Nanobody mutations against a Bhargavaea DUF1934 domain-containing protein

The target is a DUF1934 domain-containing protein from Bhargavaea: MNGGIQMNIPEEGRAVSIRLVTTVRQPGEKPFRNFIRAEGQLIEKAGKTYLSFKETADGQEIRTMVRLGHEEGLIMRNGDVSMRLPLVPGERREGRYGNGSMDLPLTVKTDSVRYEPGSQGRFAAAYDLLSGSETVGTYDVEFIYSEGKA

The starting nanobody, numbered sequentially along its chain: QVQLVESGGGLVQAGDSLRVSCAGSGFDMSMYSTGWFRQAPGKEREFVASIPLGGLIIYADSVRGRFTISRDNAESMMYLQMNSLKPEDTAVYYCAAGSPLIRRIGNVEGWDYWGQGTQVTVSS

The two are predicted to dock like this:
Amino acid sequence: MNGGIQMNIPEEGRAVSIRLVTTVRQPGEKPFRNFIRAEGQLIEKAGKTYLSFKETADGQEIRTMVRLGHEEGLIMRNGDVSMRLPLVPGERREGRYGNGSMDLPLTVKTDSVRYEPGSQGRFAAAYDLLSGSETVGTYDVEFIYSEGKA
Amino acid sequence: QVQLVESGGGLVQAGDSLRVSCAGSGFDMSMYSTGWFRQAPGKEREFVASIPLGGLIIYADSVRGRFTISRDNAESMMYLQMNSLKPEDTAVYYCAAGSPLIRRIGNVEGWDYWGQGTQVTVSS
Repeated sequence: MNGGIQMNIPEEGRAVSIRLVTTVRQPGEKPFRNFIRAEGQLIEKAGKTYLSFKETADGQEIRTMVRLGHEEGLIMRNGDVSMRLPLVPGERREGRYGNGSMDLPLTVKTDSVRYEPGSQGRFAAAYDLLSGSETVGTYDVEFIYSEGKA
Repeated sequence: QVQLVESGGGLVQAGDSLRVSCAGSGFDMSMYSTGWFRQAPGKEREFVASIPLGGLIIYADSVRGRFTISRDNAESMMYLQMNSLKPEDTAVYYCAAGSPLIRRIGNVEGWDYWGQGTQVTVSS
């Protein structure tokens, strides 16, 4: 145990400002980039670290939860449609995209994850999304968060 | 059968804002990719913005920061809020729909269904 064990571990998490950069690459297309700014929480629970925030997208409020890890991660998004993407480098893992009436399985082929913790931290992942054997796209995501300042 | 109908086009001056709408019917909009393309006179139809995987929003570089795409899935409506309009934004604006797993977001061939278009004219 490090010296941080004597510090309180908040149940609701610590407030953070978040930037999310998503890059989508598809054969025959220029790369597309999406930028989001949000306010959320950095949560430590049961030995795992999560980033939780709300965003307005798709005309709806969407809650995003990301499990941050050095060797793997998980992206969950919940709104009118739910999405679950396990990020495990070197593996093909089953993801989900659906609305409860219709579910669409995805394959998530993760190339890399990188987690740099701290009061100003970063989580990045590179992965392919597949439908069956066909590549839908190659995705790079970068979550950058900062504690304390609104 | 899938139908898409645009509305809200018109004549505005440079610097103005305008919102165009796309009404969908015959499908569950939440399980489709939807987007906007535009076509200026004498030019090919070009990508503007889309929502390919629910909640992931993609913009063309020329409109990023000025345009906002949104959807109301319960009402089967998609919108494009266009701010800081320029004369080069003059075009017929088309809404489109396709697979939730669309593989060619920025190309007309990636989309299966199209509206008839609505004219937006921006005068200087």

All structures and binding effects here are model predictions, and experiments could show otherwise.

Think of L56->S as a large downgrade to predicted binding. In the starting design, the first incumbent, this CDR2 leucine rests against target strand residues T22 and N34. The mutant has no reliable pose, perhaps because small, polar serine cannot cover that surface.

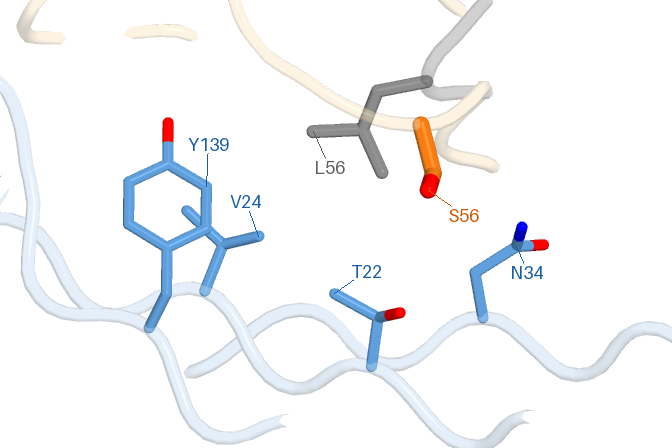
L56->S near target T22, V24, N34 and Y139, with the old side chain gray, the new one orange and the target's residues blue. The close-ups each come from a single predicted structure, whose polar contacts are dashed; a bond that most other predictions lack is treated as absent in the text.

G54->K, compared with the incumbent, is predicted to reduce affinity sharply. The CDR2 glycine hydrogen-bonds through its backbone to target Y97. The mutant cannot be placed with confidence, and a long, charged side chain may be hard to accommodate here.

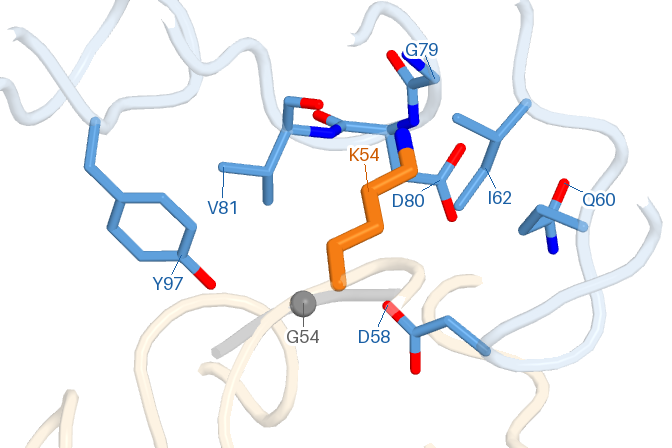
G54->K laid onto the incumbent's pose, near target D58, D80, V81 and Y97.

If L56->H with Y59->M is tested, it should come out far behind the incumbent. H56 touches target R77 instead of T22 and N34, and binder I51 and R71 lose their contacts with target D58. Neither side chain at CDR2 position 59 engages the target steadily, so the histidine is the likelier cause.

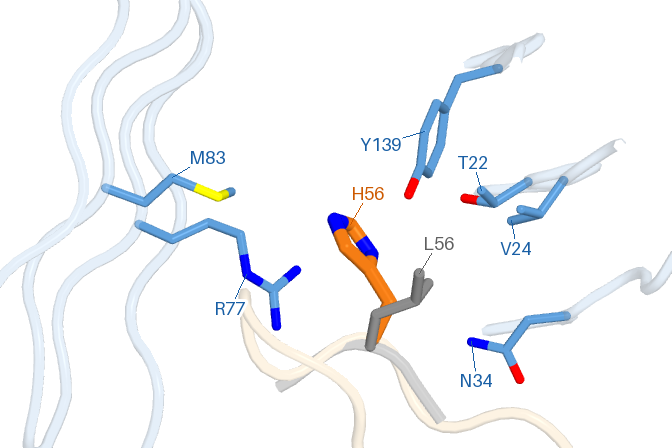
L56->H near target T22, N34 and R77.

With I105->T, modelled binding comes out much weaker than for the incumbent. This CDR3 isoleucine lies against target Q26 and F32, with a backbone hydrogen bond to Q26. Threonine keeps the branched shape but is smaller and more polar. No dependable pose emerges, which suggests that the nonpolar bulk matters.

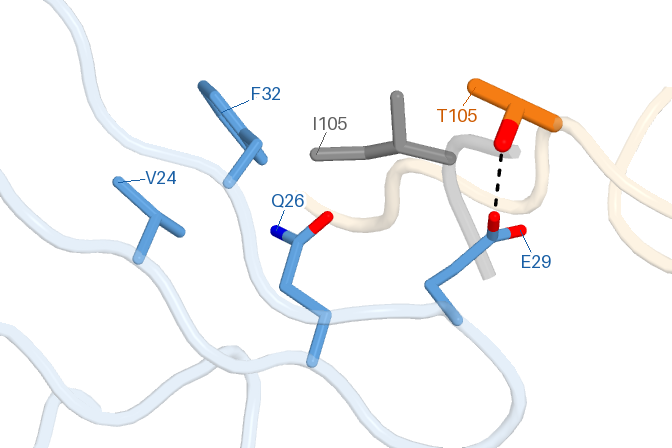
I105->T near target V24, Q26, E29 and F32.

If the binder takes on I57->K, its engagement with the target will likely be enhanced. The CDR2 isoleucine leans on target A57, whereas lysine forms a salt bridge with target D58 and a backbone hydrogen bond to N34. Binder R71 trades its own salt bridge and packing with D58 for a backbone hydrogen bond, and S70 replaces I51 against that aspartate. Binder L101 also reaches target S131. Lysine plausibly suits the acidic loop, and this mutant becomes the incumbent.

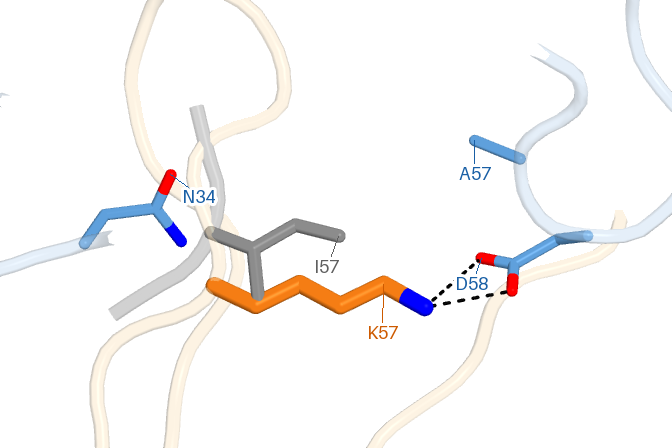
I57->K near target N34, A57 and D58.

For the L53->Y mutant, predicted affinity relative to the incumbent stays level. Tyrosine keeps the CDR2 leucine's contacts with target M83 and Y97 and adds Y139, while binder L101 slips off target S131. The ring seems to fit without a net benefit, and L53 stays.

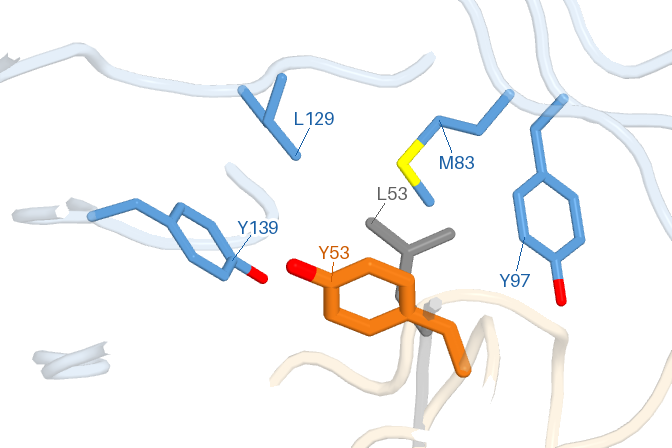
L53->Y near target M83, Y97, L129 and Y139.

Think of I102->R as a major downgrade to modelled binding. The CDR3 residue gives up its backbone hydrogen bond to target Q26 and instead lies along E134, forming a salt bridge. Binder S30 also gains a hydrogen bond to target N99. These gains evidently fall short, possibly because the bond to Q26 helps hold CDR3 in place.

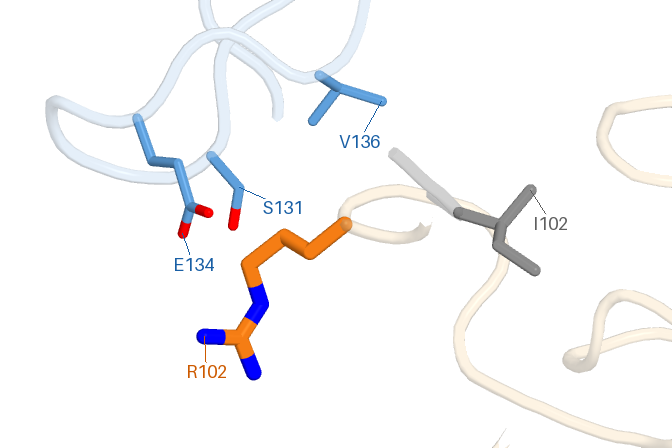
I102->R near target S131, E134 and V136.

I58->L with L101->F, compared with the incumbent, is predicted to enhance affinity. CDR2 position 58 stays against target F32. In CDR3, phenylalanine keeps the leucine's contacts with target L104, L106, S131 and V136 and extends to Y97, while binder M31 picks up L104. An aromatic ring may fill this largely hydrophobic patch better, though neither mutation is tested alone. Both pass into the new incumbent.

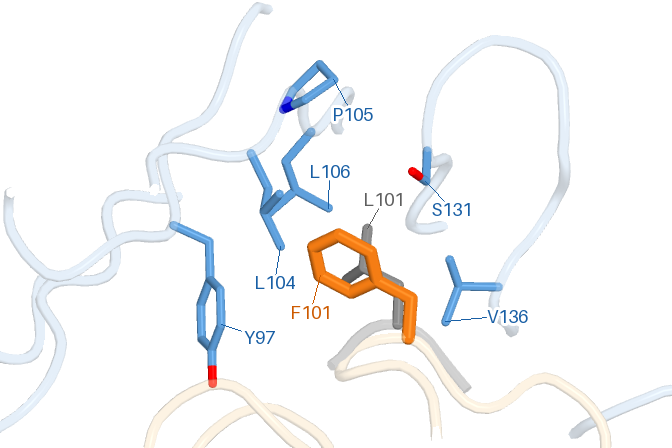
L101->F near target Y97, L104, L106, S131 and V136.

If F101->I with R104->Y is tested, it should finish well behind the incumbent. The pair removes the ring from the hydrophobic patch and a CDR3 arginine that only brushes target Q26 and E29. The resulting pose is too uncertain to interpret. Poorer packing or the loss of positive charge near E29 could each be responsible.

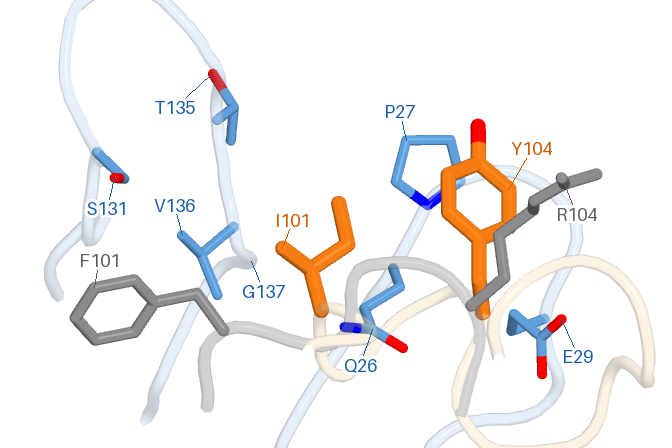
F101->I and R104->Y laid onto the incumbent's pose, near target Q26, E29, S131 and V136.

With P52->F, predicted binding comes out stronger than for the incumbent. The CDR2 proline has no lasting target contact, and phenylalanine only grazes target V24, Q26, V136 and Y139. Such light contact does not readily explain the gain, which might instead reflect a change in the loop's shape or flexibility. F52 is carried into the new incumbent.

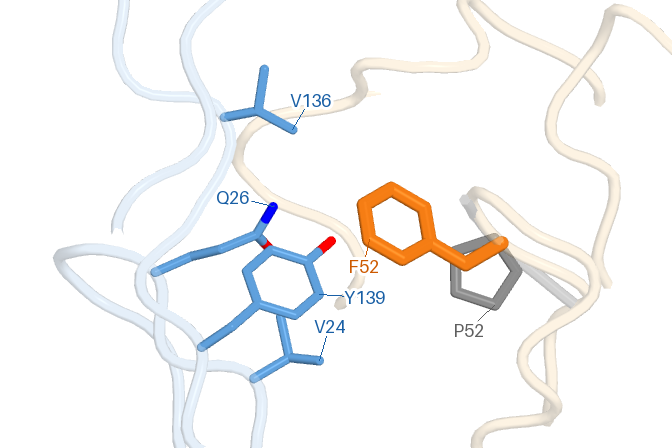
P52->F near target V24, Q26, V136 and Y139.

If the binder takes on G54->V with Y59->M, its engagement with the target will likely be preserved. Valine nestles against target R77, V81, S82, M83 and Y97. Its backbone hydrogen bond shifts from Y97 to R77, and binder L53 takes up the bond to Y97. Position 59 skims target F32 before and after. Position 54 thus appears to have room for a compact nonpolar group, despite the lysine result, but the incumbent stands.

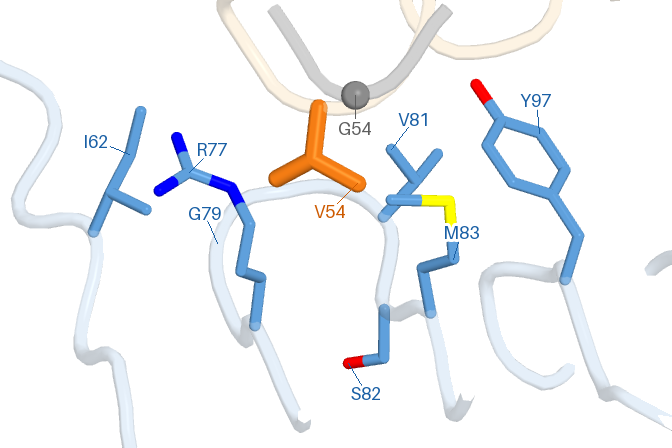
G54->V near target R77, V81, S82, M83 and Y97.

For the L53->I mutant, computed affinity holds about steady. Both isomers sit against target Y97. Binder G54 gains a backbone hydrogen bond to target R77, while binder P100 loses contact with Y97. As with tyrosine, position 53 looks tolerant of another bulky residue, and leucine is retained.

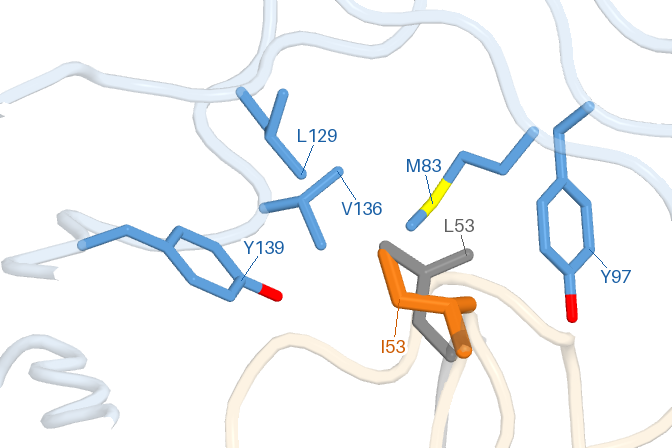
L53->I near target M83, Y97 and Y139.

Think of K57->E with G106->D as a severe downgrade to expected binding. E57 loses the salt bridge and the bond to target N34, and puts a negative charge beside target D58. In CDR3, D106 loses the glycine's backbone hydrogen bond to target E29 and brings like charge there too. Binder S70 and R71 let go of D58, and I102 of target Q26. Repulsion is a likely cause, though its share at each site is unknown.

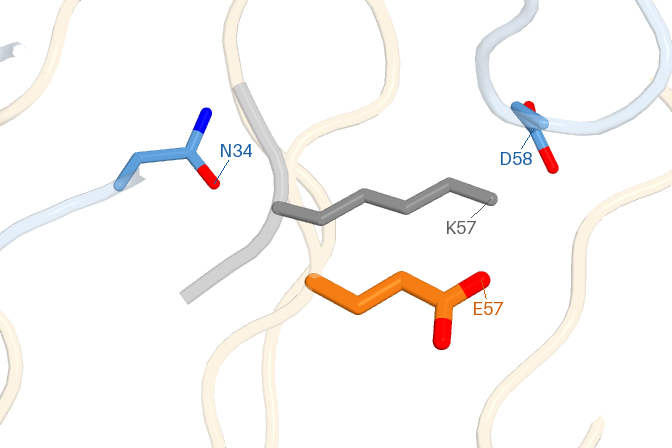
K57->E near target N34 and D58.

L53->F with L56->R, compared with the incumbent, is predicted to cut affinity heavily. The leucines cover target Y97 and the T22/N34 surface respectively, and the mutant has no trustworthy pose. Since position 53 has already accepted a ring, suspicion falls mainly on the arginine at 56.

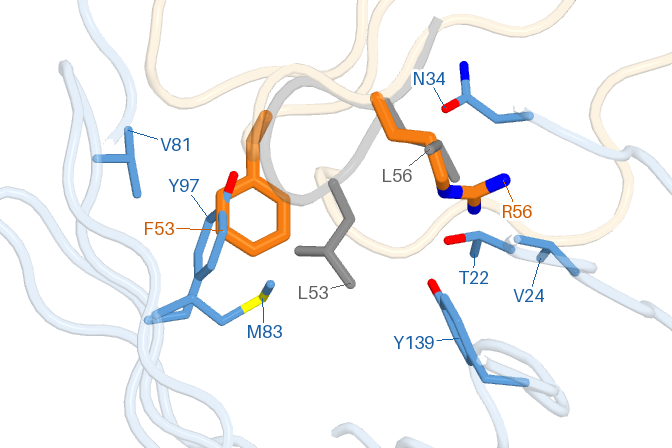
L53->F and L56->R laid onto the incumbent's pose, near target T22, N34, M83 and Y97.

If L56->F is tested, it should come out behind the incumbent. Phenylalanine keeps contact with target N34 but loses T22, although binder L53 gains target Y139. The setback is milder than in the other mutants at 56, suggesting that nonpolar character helps and that leucine's shape matters too.

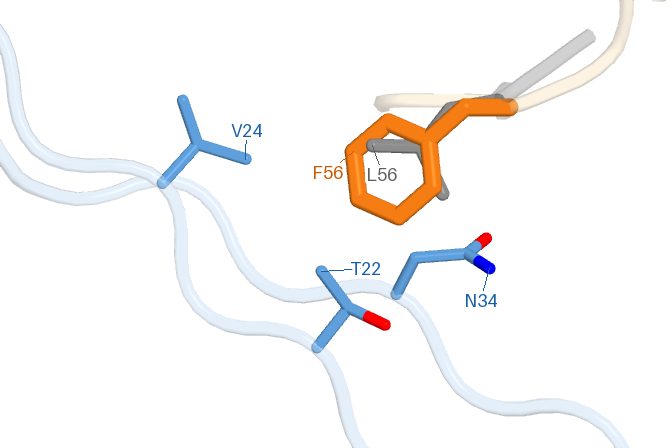
L56->F near target T22, V24 and N34.

With Y59->R and F101->L, modelled binding comes out weaker than for the incumbent. Position 59 still only grazes target F32. L101 keeps target L104, L106 and V136 but no longer reaches Y97 or S131, while binder G54 gains a backbone hydrogen bond to target R77. This supports a role for the ring at 101, although the arginine may contribute to the loss.

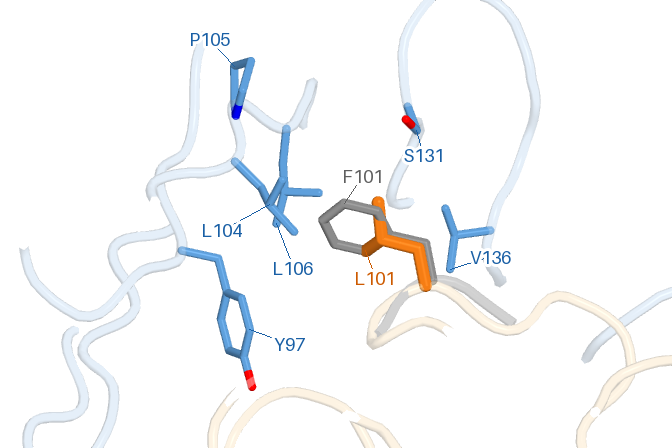
F101->L near target Y97, L104, L106, S131 and V136.

If the binder takes on S30->M, its engagement with the target will likely be unchanged. The CDR1 serine lightly touches target D80, V81, Y97 and N99. Methionine settles more firmly on D80, V81 and N99, but binder P100 loses target Y97. The changes may offset each other, and S30 stays.

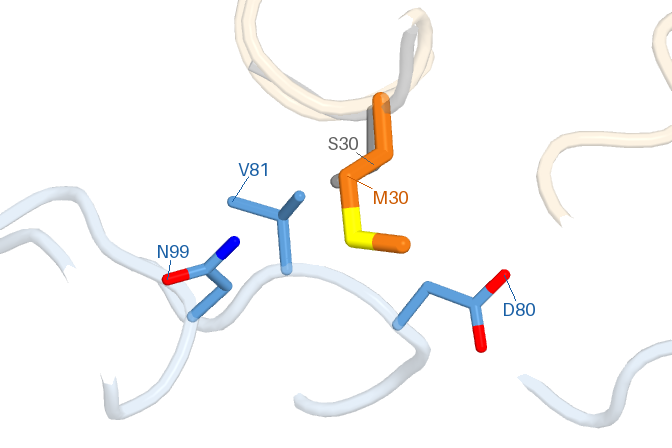
S30->M near target D80, V81 and N99.

The best design overall carries P52->F, I57->K, I58->L and L101->F. It is predicted to bind far better than the start, with a confidently modelled interface.

Its sequence is: QVQLVESGGGLVQAGDSLRVSCAGSGFDMSMYSTGWFRQAPGKEREFVASIFLGGLKLYADSVRGRFTISRDNAESMMYLQMNSLKPEDTAVYYCAAGSPFIRRIGNVEGWDYWGQGTQVTVSS

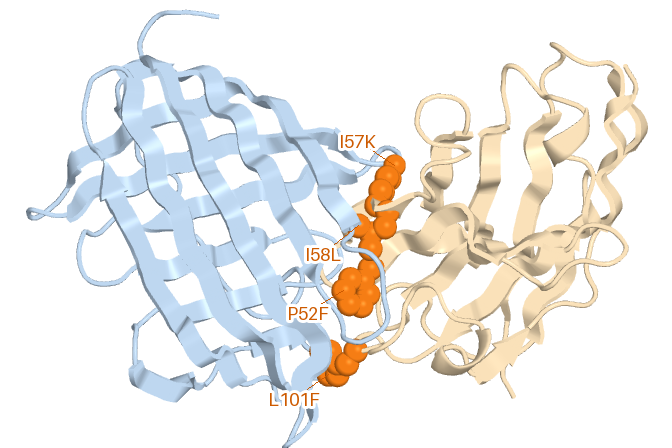
The whole final complex, with the target pale blue, the binder pale orange and the side chains that differ from the start as orange spheres.

Against this target, the predictions favor well-fitted nonpolar side chains: binder L56 on target T22 and N34, I105 on Q26 and F32, and probably F101 on the patch around Y97, L104, L106 and V136. They also favor lysine at binder 57 beside target D58, phenylalanine at 52 for less clear reasons, and keeping I102 and G106, whose backbones bond to target Q26 and E29. Binder M31 near target Y97, F47 and L58 on F32, and R103 paired with E134 also support the modelled interface, though their importance is not isolated.

Binder positions 30, 53 and probably 59 allow some variation without a predicted gain. The predictions argue against replacing L56, putting a small polar residue at 105, introducing lysine at 54 or arginine at 102, and facing target D58 and E29 with acidic side chains.